The target is the head-tail adaptor protein from Phreatobacter, and the binder is an antibody Fv made of a VH and a VL chain.

Target sequence: MNPGAFRHRLVIEAPVETADGAGGVTRSFETVATVWGLIEPLGGTEIRTEDRLVQRLTHRITLRAFSGLTAAHRFRRGARIFEIRAIRDDVPAIRFLTCQCEEIAP

Starting Fv: VH: EVQLVQSGAEVKKPGSSVKVSCKASGGTFKNYIISWVRQAPGQGLEWMGAINLSRDKSNYAQKFQGRVTITADESTSTAYMELSSLRSEDTAVYYCARESVTTFYFEYWGQGTLVTVSS VL: NFMLTQPHSVSESPGKTVTISCTRSSGNIGDLFVQWYQQRPGSAPTTVIYDDDERPSGVPDRFSGSIDSSSNSASLTISGLKTEDEADYYCQSSDLSTLEEIFGGGTKLTVL

Structure prediction before any mutation:
């Protein structure tokens, strides 16, 4: 365990869609903020994607309360991407958000 | 420039209540946490509670639970702290402070409000 | 809640180095970041260290912070001590179990 519970530097990203000129869209992500967070691994399963076996990892990510965070956002730490599946604020924790996240890892 | 301006000093009798205001200027009011911290004469800092303005939720130190109420009025950019059932040991300077949501500290402080409780 | 214990007072001569300790009574000092505040007489506190060892803009680099997991403590170190550093100093951290903010008892620094 790292010293200091909130020591993972996480980038919050929002989706951006642009037209691709063929009637569809290209999806990318832009940086919204960089925050400190706690990443707690919860488990994983093996899945097949693009004809490869990869790991679907579930994490709980806790951060200080951030106005406007939604499940459309994602977290990034270097090359690691954490997709937000749920945001929990139903406990009286005015300073923190807890997110259920998924990561696809090789 | 962010400023937190508090209401003026008050003299109160035991058993009464006091409501201190904290008006924010120079920034967006809604997206912050406002804490209340008091300091008795010659004593240290004591956190009383806070309100998360974006969630409209408050929490209080257990010592003050049942006696303190922290609220805000977005239309006037003002937070309030009300302390009831006052005693002489509640004599203190009461500070409001704005917390930085991206760093873990009290970034801006009001000037303080002296509340004196005496018979 | 845990407690944060600081020495009541410390003193040292100009130009020297002083260290102010902040010991956490239960749980781990590293659970959440530690902040340090300076309070001069008649004034509101101001931040000198946040996130264990970071300085806000305008705070000179002779102020430094550290964590010692083995003693379950944080330290504020002021080198090249100046008479203007004479103030009360408070450490602060959060208690995750109660969601309260905890201040140390404060340390009066006298510069002789």

The site is built mostly from loops: the target's N-terminal stretch through R7, the segment A65 to S67, and a loop running from D89 to R95. Strands supply target A33 to W36, R64, F96 and L97. The surface therefore mixes positively charged arginines with aromatic and aliphatic side chains.

Every structure and outcome here is computed, and none rests on a binding measurement. Residues are numbered sequentially along each chain, not by an antibody scheme. Each candidate is made from, and compared with, the best design so far, called the incumbent.

## Candidate 1: VH E99F

Predicted binding verdict for VH E99F: worsened. In the incumbent, this CDR-H3 glutamate forms salt bridges with target R64 and R95. Phenylalanine is bulkier and uncharged, so it probably leaves these arginines short of a counter-charge. The variant cannot be placed on the target with confidence, so its new contacts are unknown. The starting design remains the incumbent.

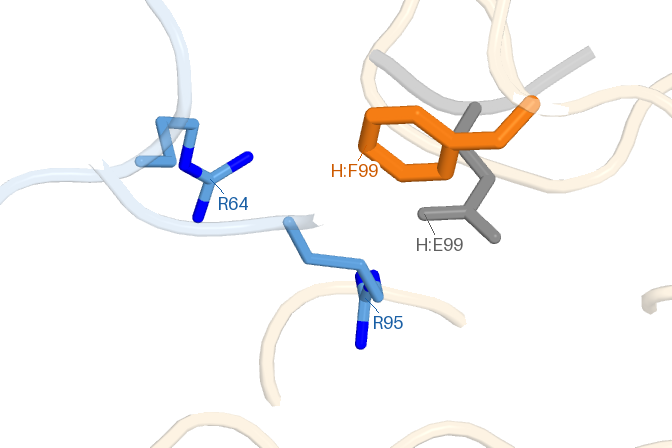
VH E99F with target R64 and R95, showing the old side chain in gray, the new one in orange and the target residues in blue. In every panel, a dashed line is a polar contact in that particular model; the text follows the consensus of the predictions, so the two can differ.

## Candidate 2: VH S58E

With the change VH S58E, the binder is expected to hold the target about as strongly. This CDR-H2 serine only grazes target I94, and glutamate does the same. A negative charge might seem attractive for an arginine-rich site, but here it finds no partner. The change is not kept.

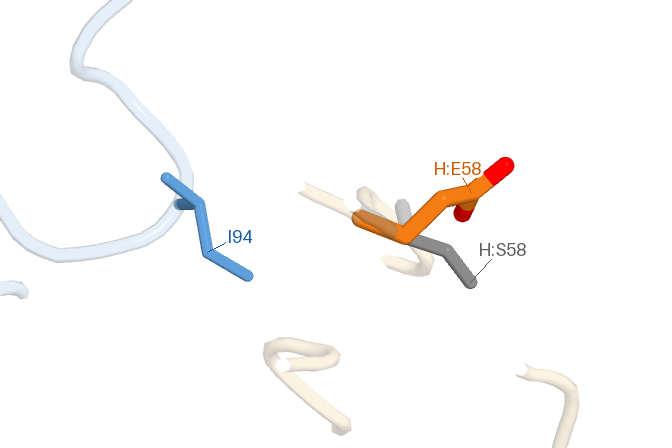
VH S58E beside target I94.

## Candidate 3: VH I33N

I'd call VH I33N a predicted loser for binding. The CDR-H1 isoleucine rests against target R95, a reminder that arginine offers a hydrocarbon stem and a flat face as well as a charge. Asparagine is polar and probably makes a poorer support, although the variant yields no reliable pose to check this against. Isoleucine stays.

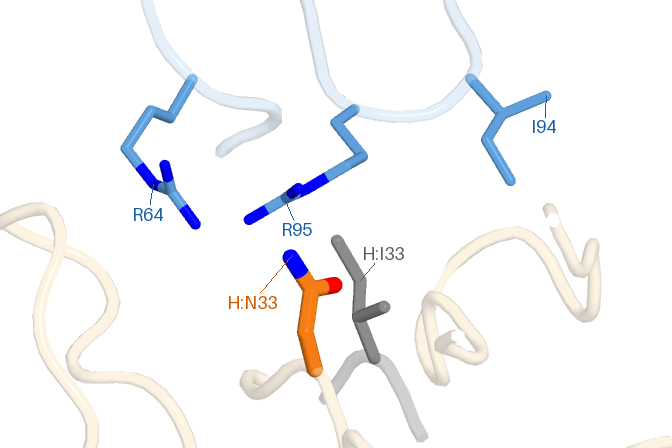
VH I33N with target R64, I94 and R95.

## Candidate 4: VL E101G

For VL E101G, the computed verdict is weaker binding. This CDR-L3 glutamate both lies against target R95 and forms a salt bridge with it. Glycine has no side chain for either job and also loosens the backbone. With no trustworthy model of the new complex, this candidate alone cannot tell us which effect matters. The incumbent stands.

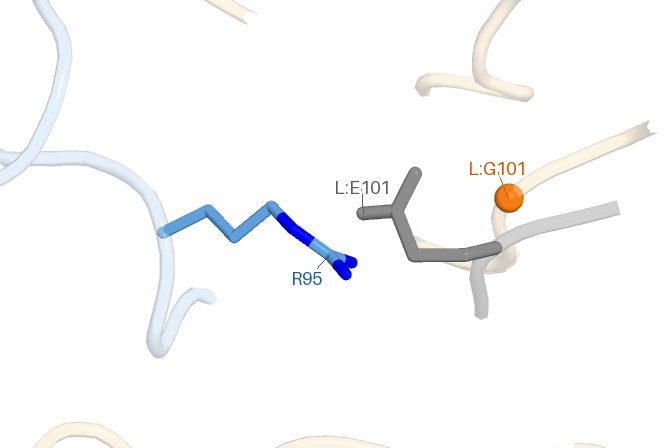
VL E101G next to target R95.

## Candidate 5: VL D31S

If the binder carries VL D31S, it is predicted to bind about as well as before. The CDR-L1 aspartate makes only glancing contact with target G4, A5 and F6, and serine brushes the same residues plus target N2. Elsewhere, VH K57 loses its hydrogen bond to the backbone of target D89. Neither that bond nor the aspartate's charge seems essential. The change is set aside.

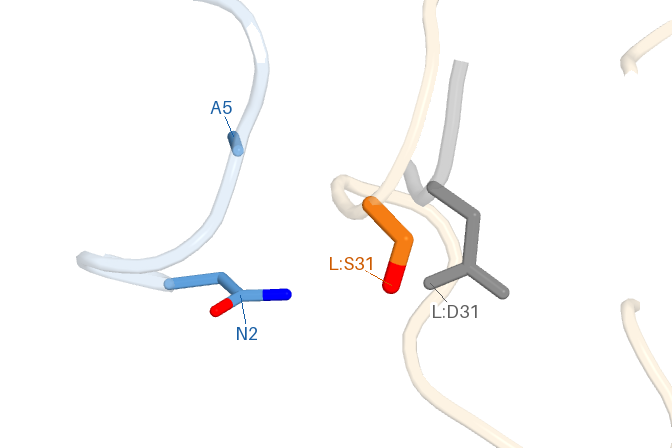
VL D31S with target N2 and A5.

## Candidate 6: VL E101L

I'd call VL E101L neutral for predicted binding. Leucine gives up the salt bridge to target R95 but still presses against it. Meanwhile VH R55 gains a hydrogen bond to the backbone of target I94, VH K57 loses its bond to target D89, and VL L96 comes away from target F6.

Since glycine does harm here and leucine does not, a side chain that fills the space beside target R95 may matter more than its charge. The incumbent keeps its glutamate.

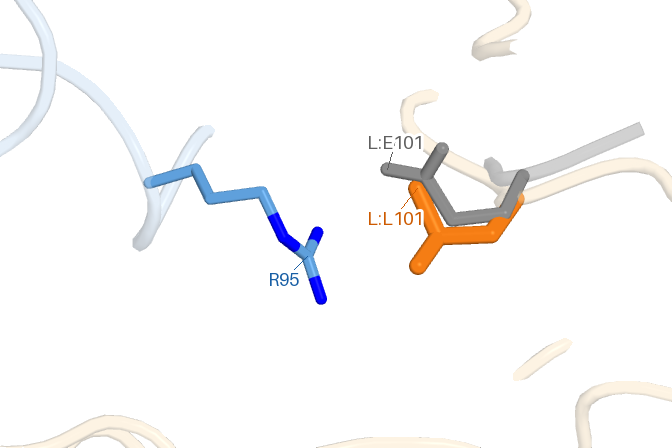
VL E101L next to target R95.

## Candidate 7: VH V101K

Modelled binding verdict for VH V101K: improved. The CDR-H3 valine sits at the fringe of target R64 and A65, and lysine extends that light contact to target F66. Its neighbour VH T102 now settles against F66, while packing is lost between VH R55 and target L97 and between VL L96 and target F6.

The longer side chain may help the loop lean toward F66, but these contacts do not clearly explain the gain. This candidate becomes the incumbent.

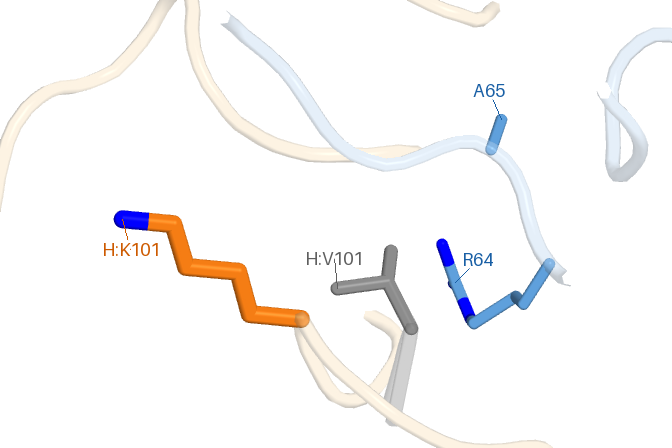
VH V101K with target R64 and A65.

## Candidate 8: VH E99L

Given VH E99L, the binder is predicted to bind far less strongly. Leucine is close to glutamate in size but cannot make its salt bridges to target R64 and R95, and no dependable pose emerges. Both an aromatic and an aliphatic replacement now fare badly, which suggests that this position needs the negative charge. Glutamate stays.

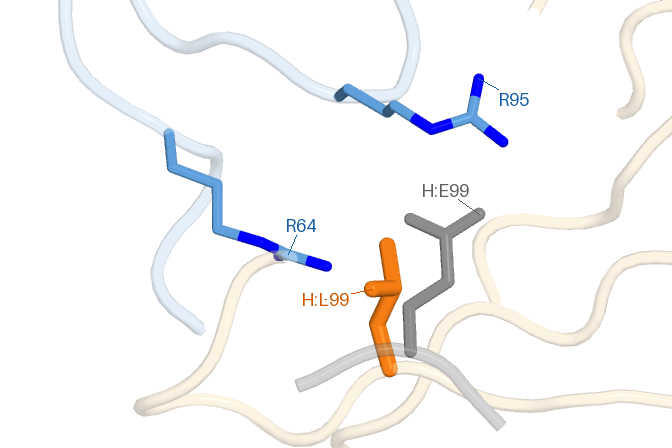
VH E99L laid onto the earlier design's pose, with target R64 and R95.

## Candidate 9: VH K101R

I'd call VH K101R a winner for predicted binding. Where lysine only skims target R64, A65 and F66, arginine lies against F66 and hydrogen-bonds to the backbone of target S67. Both side chains are positive, so the gain probably comes from shape and reach: arginine's flat guanidinium group suits an aromatic neighbour and can donate hydrogen bonds in several directions. The change is carried forward.

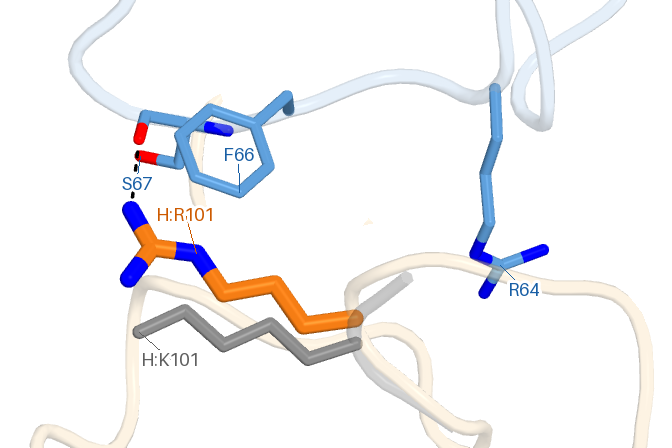
VH K101R with target R64, F66 and S67.

## Candidate 10: VH R55L

The predicted verdict on VH R55L is much weaker binding. In the incumbent, this CDR-H2 arginine leans on target D89 and hydrogen-bonds to the backbones of target D89, A93 and F96. Leucine is shorter, has no side-chain donors, and scarcely reaches target D89 and I94. The arginine appears to fasten this target loop through its exposed carbonyl oxygens, and it is retained.

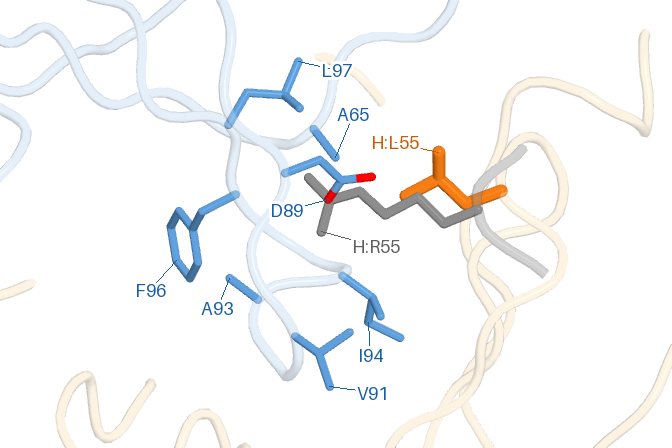
VH R55L with target A65, D89, V91, A93, I94, F96 and L97.

## Candidate 11: VH N31L

After VH N31L, the binder is expected to bind roughly as strongly. The CDR-H1 asparagine sits against target S67 and hydrogen-bonds to it. Leucine preserves the packing but drops the bond, while VH S54 picks up a hydrogen bond to the same serine. That handover may explain the even result. The incumbent is unchanged.

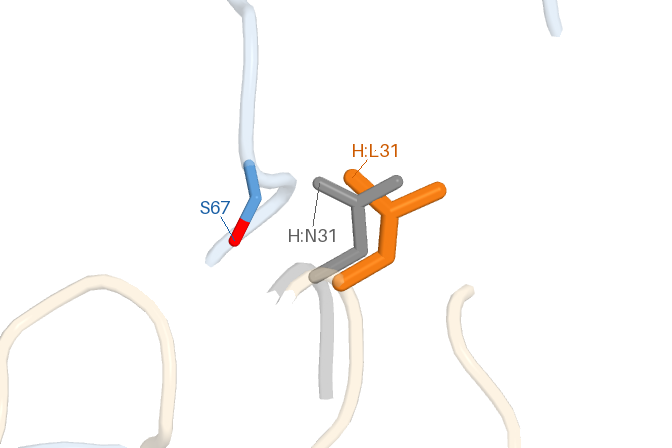
VH N31L beside target S67.

## Candidate 12: VH T103S

On the prediction, I'd call VH T103S a winner for binding. This CDR-H3 residue hydrogen-bonds to target R64 through its own backbone both before and after, so the contacts do not account for the gain. Serine lacks threonine's methyl group and might let the loop sit more comfortably, but that is conjecture. This candidate takes over as the incumbent.

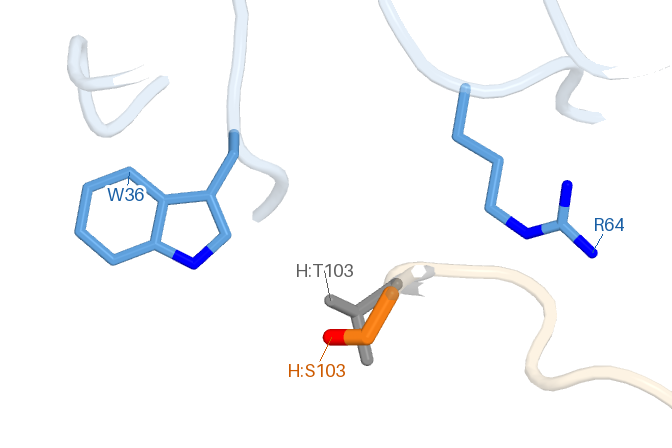
VH T103S with target W36 and R64.

## Candidate 13: VL G30K

Computed binding verdict for VL G30K: steady. The CDR-L1 glycine uses its backbone to hydrogen-bond to target R7, and lysine keeps that bond without adding a contact. There seems to be room for a side chain here, but nothing for lysine to gain. The change is not adopted.

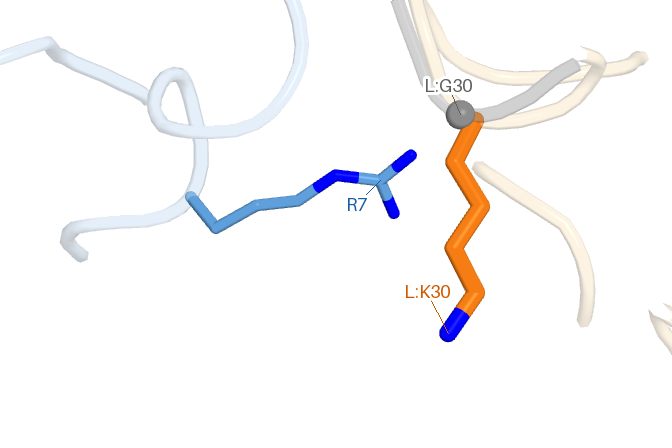
VL G30K beside target R7.

## Candidate 14: VH N52Y

If the binder takes VH N52Y, it is predicted to bind much less strongly. The CDR-H2 asparagine nestles against target I94 and hydrogen-bonds to its backbone. Tyrosine contacts target I94 and R95 but loses that bond, although VH R55 gains one to the same backbone.

The disturbance spreads: VH I33 no longer rests on target R95, VH S35 loses its hydrogen bond to R95, and VL L99 parts from target P92. The large ring probably crowds a closely fitted region, costing more than its own contacts repay. Asparagine stays.

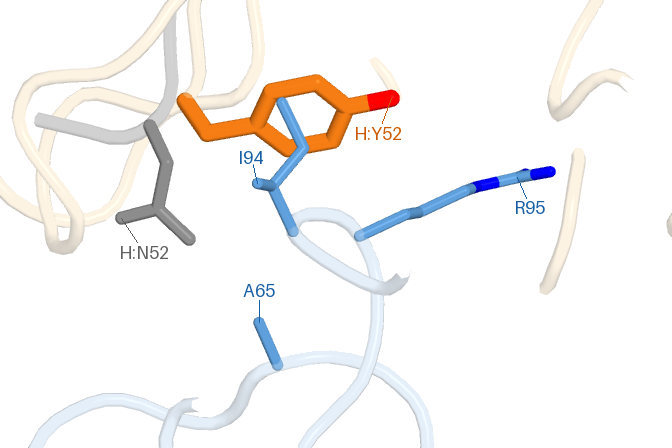
VH N52Y with target A65, I94 and R95.

## Candidate 15: VH S100G

I'd call VH S100G a loser for modelled binding. The backbone of this CDR-H3 residue hydrogen-bonds to target R64 whether it is serine or glycine, so the contacts leave the loss unexplained. One possibility is that glycine makes the loop more flexible and thus costlier to hold in its bound shape. Serine is kept.

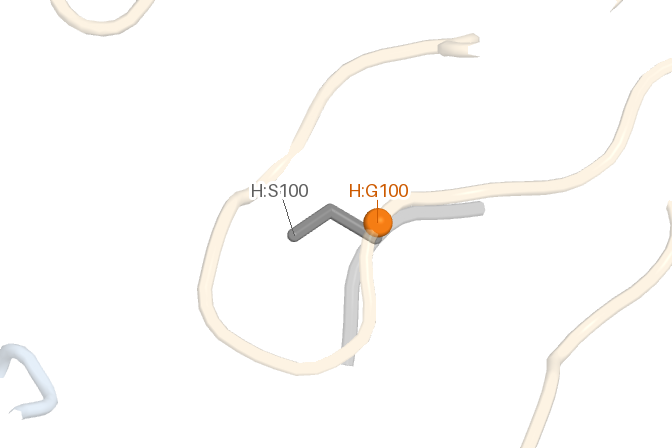
VH S100G, with no target residue close enough to be drawn.

## The resulting design

The best design overall is candidate 12, which differs from the start by VH V101R, reached by way of lysine, and VH T103S. Its predicted binding is far better than the starting design's, and its interface is modelled with moderate confidence.

Final Fv: VH: EVQLVQSGAEVKKPGSSVKVSCKASGGTFKNYIISWVRQAPGQGLEWMGAINLSRDKSNYAQKFQGRVTITADESTSTAYMELSSLRSEDTAVYYCARESRTSFYFEYWGQGTLVTVSS VL: NFMLTQPHSVSESPGKTVTISCTRSSGNIGDLFVQWYQQRPGSAPTTVIYDDDERPSGVPDRFSGSIDSSSNSASLTISGLKTEDEADYYCQSSDLSTLEEIFGGGTKLTVL

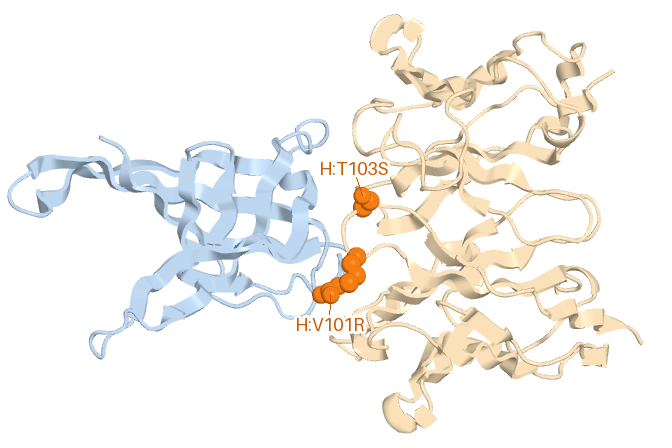
The whole final complex, with the target in pale blue, the binder in pale orange and the side chains that differ from the start as orange spheres.

## What this target wants

The predictions favor a binder that surrounds target R64 and R95. That means an acidic side chain at VH 99 to pair with both, a hydrophobic one at VH 33, and enough bulk at VL 101 to lie against R95, where glutamate and leucine both serve.

They also favor side chains that bond to the target's exposed backbone: a compact asparagine at VH 52 and an arginine at VH 55 for the stretch from target D89 to F96, and an arginine at VH 101 for target F66 and S67. Nearby in CDR-H3, serine is preferred to glycine at VH 100 and to threonine at VH 103. In the final model, VL L32, F33 and D52 cover target F6, R7 and W36, though no candidate tests them. VH 31, VH 58, VL 30 and VL 31 tolerate the changes tried without benefiting.

The changes to avoid, by these predictions, are hydrophobic replacements for VH E99 or R55, a large ring at VH 52, a polar asparagine at VH 33, and glycine at VH 100 or VL 101.